A minibinder against ribosomal RNA large subunit methyltransferase H

The surface covered by this 66-residue minibinder lies on ribosomal RNA large subunit methyltransferase H from Burkholderia ambifaria. It spans several helices and their neighbouring loops, with hydrophobic and charged side chains side by side. All structures and outcomes described here are computed, and none has been tested experimentally.

Target sequence: MKLFILAVGHKMPGWIASGFDEYTKRMPPELRIELREIKPELRSGGRSADSVMAAERQKIEAALPKGARIVALDERGRDWTTMQLAQALPGWQQDGRDVAFVIGGADGLDPELKARADVLLRISSMTLPHGMVRVLLAEQLYRAWSITQNHPYHRA

Starting binder: NPYLELFGDSPEHKAEGLRRLAAVFDGDEIAAANLYALLRKHPEGQREMADYFDENEAEIEARMRQ

Co-folded model of the target and the binder:
Amino acid sequence: MKLFILAVGHKMPGWIASGFDEYTKRMPPELRIELREIKPELRSGGRSADSVMAAERQKIEAALPKGARIVALDERGRDWTTMQLAQALPGWQQDGRDVAFVIGGADGLDPELKARADVLLRISSMTLPHGMVRVLLAEQLYRAWSITQNHPYHRA
Amino acid sequence: NPYLELFGDSPEHKAEGLRRLAAVFDGDEIAAANLYALLRKHPEGQREMADYFDENEAEIEARMRQ
Repeated sequence: MKLFILAVGHKMPGWIASGFDEYTKRMPPELRIELREIKPELRSGGRSADSVMAAERQKIEAALPKGARIVALDERGRDWTTMQLAQALPGWQQDGRDVAFVIGGADGLDPELKARADVLLRISSMTLPHGMVRVLLAEQLYRAWSITQNHPYHRA
Repeated sequence: NPYLELFGDSPEHKAEGLRRLAAVFDGDEIAAANLYALLRKHPEGQREMADYFDENEAEIEARMRQ
């Protein structure tokens, strides 16, 4: 099983890249994380949010690994504790499907993509700074793995 | 920006920064501590987070009262 993070947004500040790499580099080989950045659609010229989200959905779908479990990040999603994420990991590993975490752009994710997702996940009940969601997700994935291994990190 | 000093060397400022980050992360103190440590290494991140604290001051402080 390989973990993918498909995130709308690129040309992130260097500290986002550094923070993301700090956690993804610590992941074990069996839970390797690959980032796939999706170029955001411009909302210029009076384009609707629905139009932007639909265009971004098409790009996300083209980048999805075949047969992957889709975990869409959404403010209305389940507020999983790190323990609940840790409890899901063994079952996902036994299933053997790749897991793709999907992070939308400024307007959020297209409803058709969210309806297709296997899980809707919420990182915070607040709107976070641009690029921060991917850093927090990487930290959550590493912390969840450390729980499954009883690694000292999760108690820090 | 008044929140930039939360990332300095003062133990009082560190404690305040951690409280505000925990409020942003729905009470997750581990996430707060880890992000704080990351931000300490990155002045650009400190500036972005200080702006975020200022822009969201009322919501963060309401959560801190819970």

In the starting complex, binder Phe25 and Tyr52 rest against the target loop running from Ser124 to Pro129. The binder's third helix reaches target Met132, Glu139 and Arg143, and its third and fourth helices gather around target Trp15. Each mutant is made from, and compared with, the best design so far, called the working design.

Carrying N34S and Y52W, the binder is predicted to be weaker than the starting design. Ser34, in the third helix, keeps a hydrogen bond to target Glu139 and exchanges Tyr153 for Arg143. Trp52, in the fourth, repeats the tyrosine's loop contacts. The contacts do not show which mutation is responsible, and the pair is dropped.

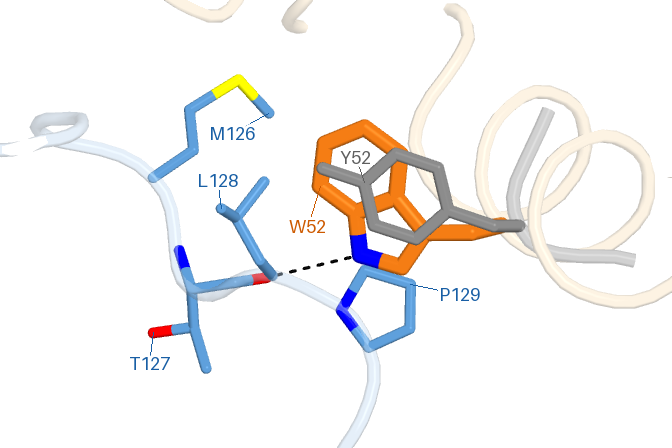
Y52W beside target Met126 to Pro129, with the old side chain gray, the new one orange and target residues blue. Here and below, any dashes link polar atoms that lie close in one sampled model; the text goes by what most predictions agree on, which may be fewer bonds.

When N34S is introduced alone, the modelled complex is about as tight as before, and the mutant is set aside. The same exchange of hydrogen bonds occurs, which suggests that Trp52 causes the preceding loss, at least in that background.

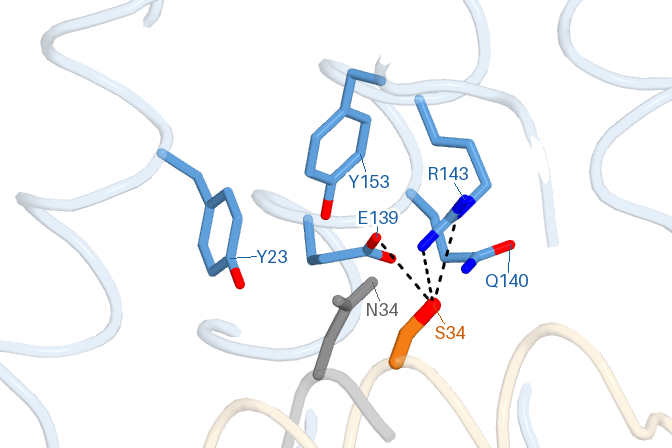
N34S with target Glu139, Arg143 and Tyr153.

Set against the working design, the A31R, N34S mutant is predicted to bind more tightly. Ala31, in the third helix, hardly reaches the target. Arginine lies against target Ile123 and Gln140 and hydrogen-bonds to Gln140 and the backbones of Trp80 and Ile123. Since N34S alone is neutral, the gain probably comes from arginine's reach and multiple donors. Both mutations are kept.

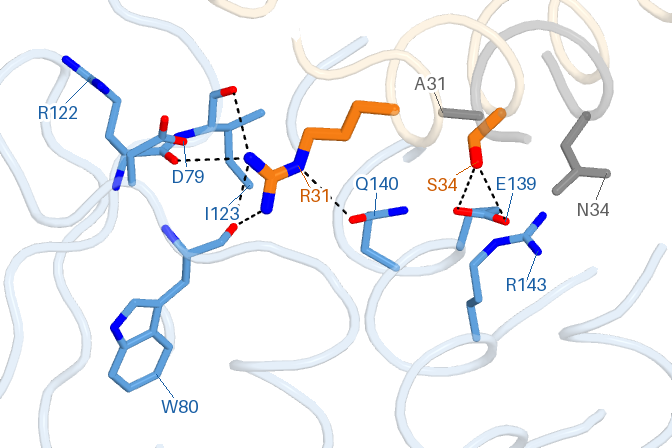
A31R and N34S with target Trp80, Ile123, Glu139 and Gln140.

The predicted affinity of the V24R, E44F, Y52I mutant falls sharply. Previously, binder Val24 touches target Met126, Glu44 touches target Trp15, and Tyr52 covers the target loop. The mutant cannot be placed reliably on the target, so no single mutation can be blamed. All three are discarded.

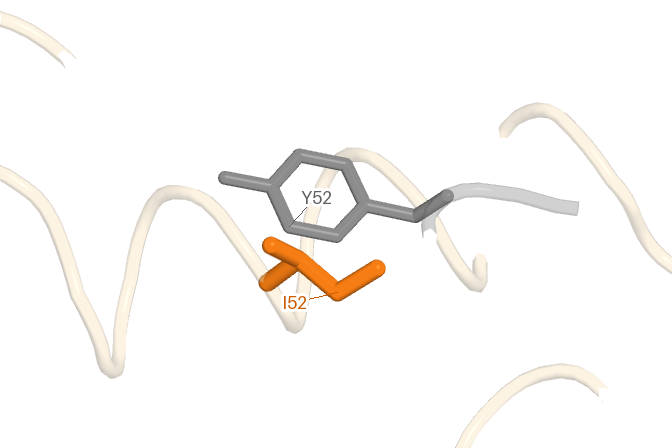
Y52I, with the old binder laid onto the new pose and no target residue close enough to draw.

The E48V mutant is expected to bind about as well as the working design. In the fourth helix, a glutamate that here only grazes the target becomes a valine resting on target Pro129. This small hydrophobic contact brings no evident gain, and Glu48 stays.

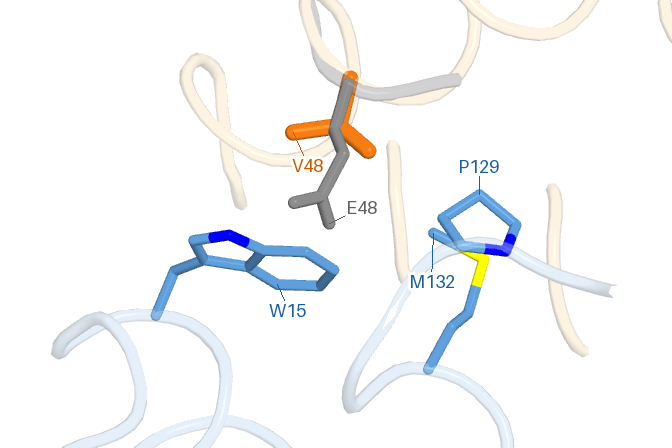
E48V with target Trp15, Pro129 and Met132.

By the model's reckoning, the H42D mutant is a weaker binder. This loop position still contacts target Trp15, but binder Arg31 loses its hold on target Gln140. That loss may contribute, and a carboxylate may suit the indole's surroundings less well than a histidine ring. His42 stays.

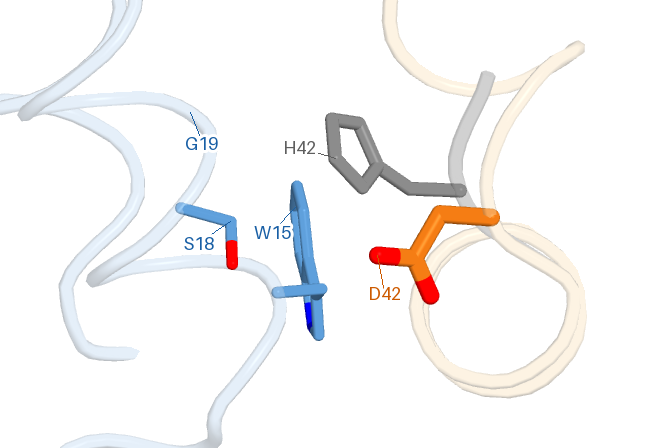
H42D with target Trp15, Ser18 and Gly19.

Carrying Y52F, the binder is predicted to be stronger than the working design. Phenylalanine covers the same target residues, Met126 to Pro129, without the hydrogen bond to the Thr127 backbone. That bond appears dispensable, perhaps because it does not repay the cost of stripping water from the hydroxyl. Y52F is kept.

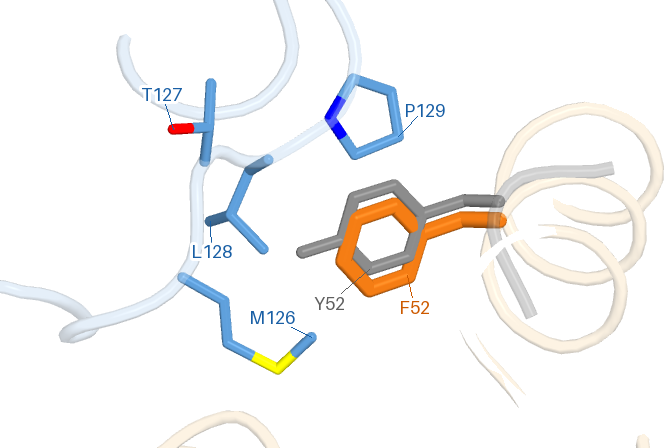
Y52F against target Met126 to Pro129.

When P2R, A22S and F52W are introduced, the computed complex is slightly tighter. Positions 2 and 22, in the first and second helices, make no lasting target contact before or after. Trp52 keeps the loop packing and restores a hydrogen bond to the target Thr127 backbone. Because tryptophan seems unfavorable in the starting background and is not isolated here, it cannot be given the credit. All three are carried forward.

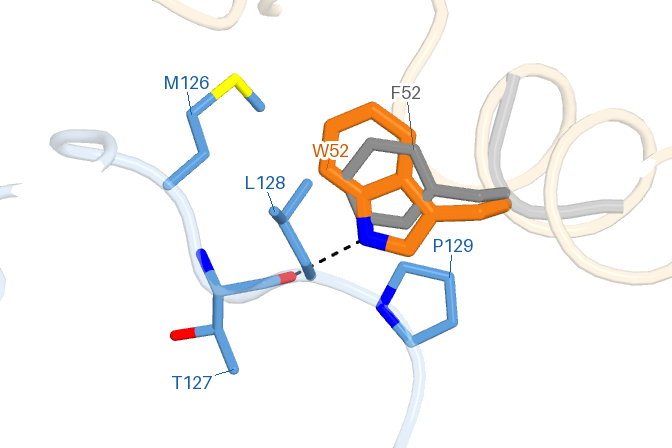
F52W against target Met126 to Pro129.

The E29R mutant and the working design are predicted to bind about equally. Neither side chain at this third-helix position engages the target steadily, which may explain why reversing its charge matters little. Glu29 stays.

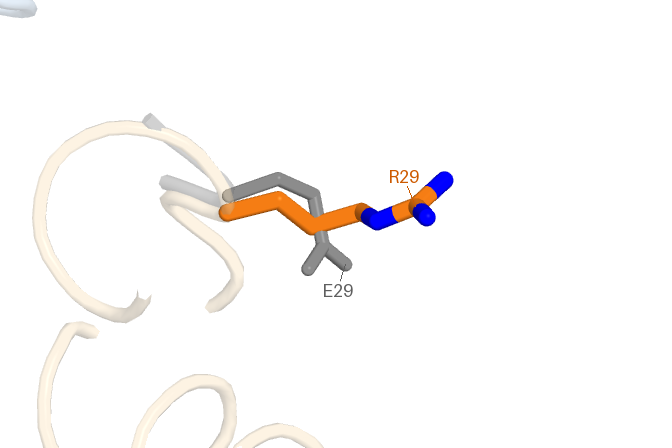
E29R, with no target residue close enough to draw.

The I30E mutant's computed affinity increases. Ile30, in the third helix, leans on target Thr82, whereas glutamate finds no steady partner. Binder Leu38 gains contact with target Glu139, but binder Asp28 and Arg31 lose contacts, so the interface offers no clear explanation. I30E joins the working design.

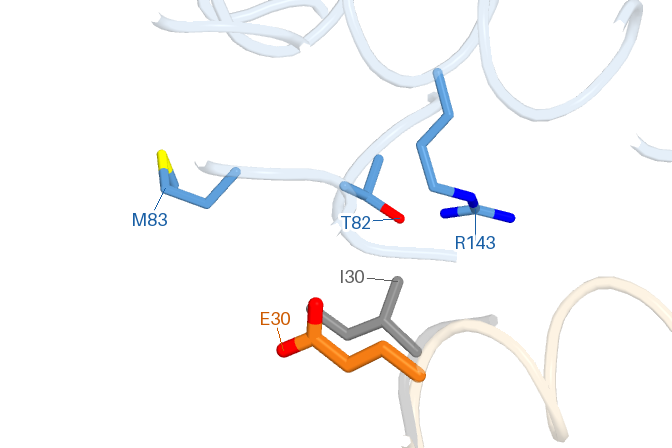
I30E with target Thr82, Met83 and Arg143.

The E44D mutant is expected to be as good a binder as the working design. Both side chains lie against target Trp15 from the start of the fourth helix, so the extra methylene seems unimportant. Glu44 stays.

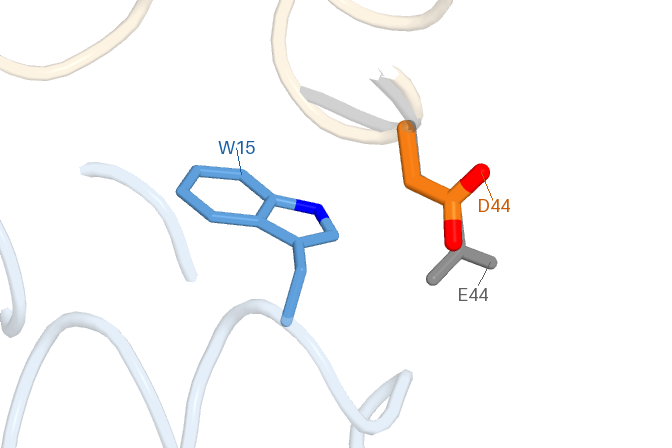
E44D beside target Trp15.

By the model's reckoning, the K41S mutant matches the working design. The end of the third helix loses its salt bridge to target Glu22, but binder His42 gains a hydrogen bond to that glutamate, possibly compensating. Lys41 stays.

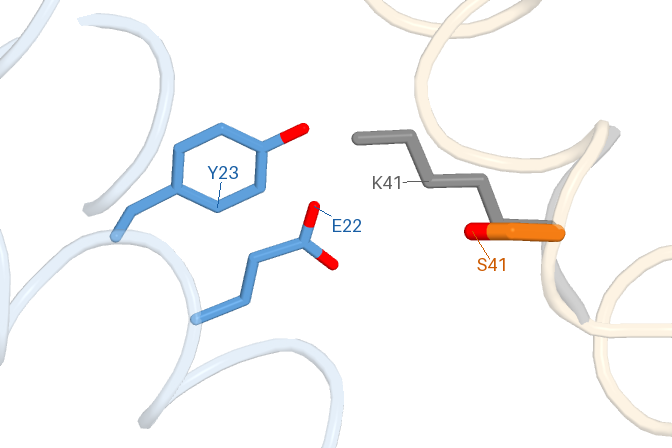
K41S with target Glu22 and Tyr23.

Carrying D26G, E48V and W52F, the binder shows little change in predicted strength. In the binder loop, Gly26 gives up a salt bridge to target Arg122 but escapes the like charge of Asp79, and its backbone bonds to target Ser125. Val48 trades target Trp15 for Pro129 and Met132, while Phe52 loses target Leu128 and the Thr127 hydrogen bond. Gains and losses may cancel, and none of the three is kept.

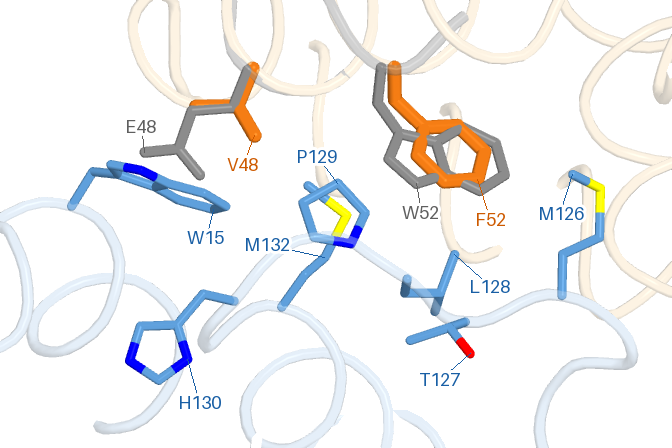
W52F and E48V with target Trp15, Met126 to His130 and Met132.

When D26N, K41R and G45A are introduced, the modelled complex is weaker. Asn26 loses the bonds to target Arg122 and Ser125. Arg41 keeps the salt bridge to target Glu22 and adds a hydrogen bond to Tyr23, while Ala45, in the fourth helix, meets target Trp15. The losses at position 26 are a plausible but unproven cause, and the set is dropped.

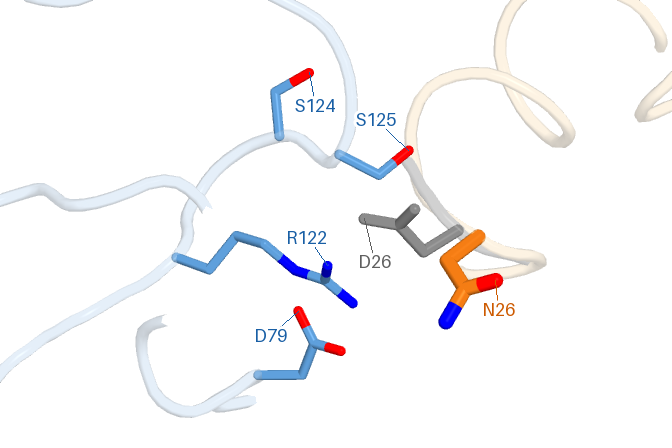
D26N with target Asp79, Arg122, Ser124 and Ser125.

Set against the working design, G45A alone is predicted to bind about the same, and is not kept. Its methyl group rests on target Trp15, which glycine scarcely reaches, at no apparent cost. The preceding loss therefore more likely involves D26N, K41R or the combination.

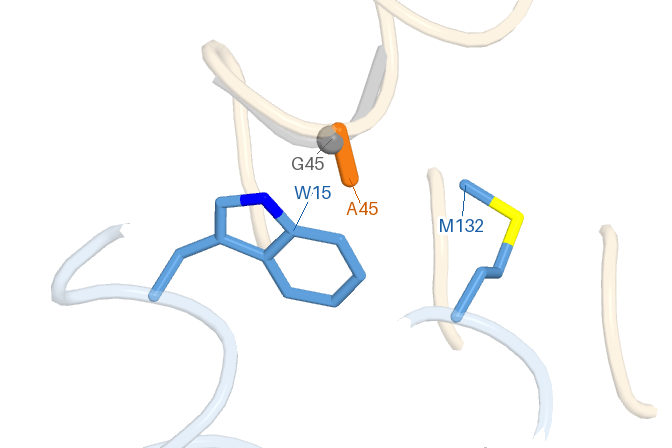
G45A with target Trp15 and Met132.

The best design overall carries P2R, A22S, I30E, A31R, N34S and Y52W. It is predicted to bind far better than the starting design, with a confidently modelled interface.

Final binder: NRYLELFGDSPEHKAEGLRRLSAVFDGDEERAASLYALLRKHPEGQREMADWFDENEAEIEARMRQ

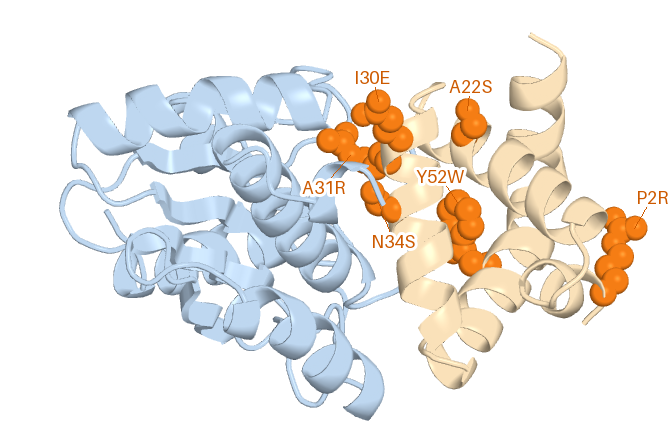
The final complex, with the target pale blue, the binder pale orange and side chains that differ from the start as orange spheres.

The predictions favor an arginine at binder position 31, reaching target Gln140 and the Trp80 backbone, and an aromatic ring at 52 across target Met126 to Pro129. There phenylalanine is predicted to outperform tyrosine, while the evidence for tryptophan is mixed. Glutamate is preferred to isoleucine at 30, for unclear reasons. Binder Phe25, Leu35, Leu38, Leu39, Met49 and Ile60 supply hydrophobic packing, although none is varied. The single substitutions at 29, 34, 41, 44, 45 and 48 make little difference. The predictions argue against aspartate at 42, against combining V24R, E44F and Y52I, and, more tentatively, against leaving position 26 without a hydrogen bond to target Ser125.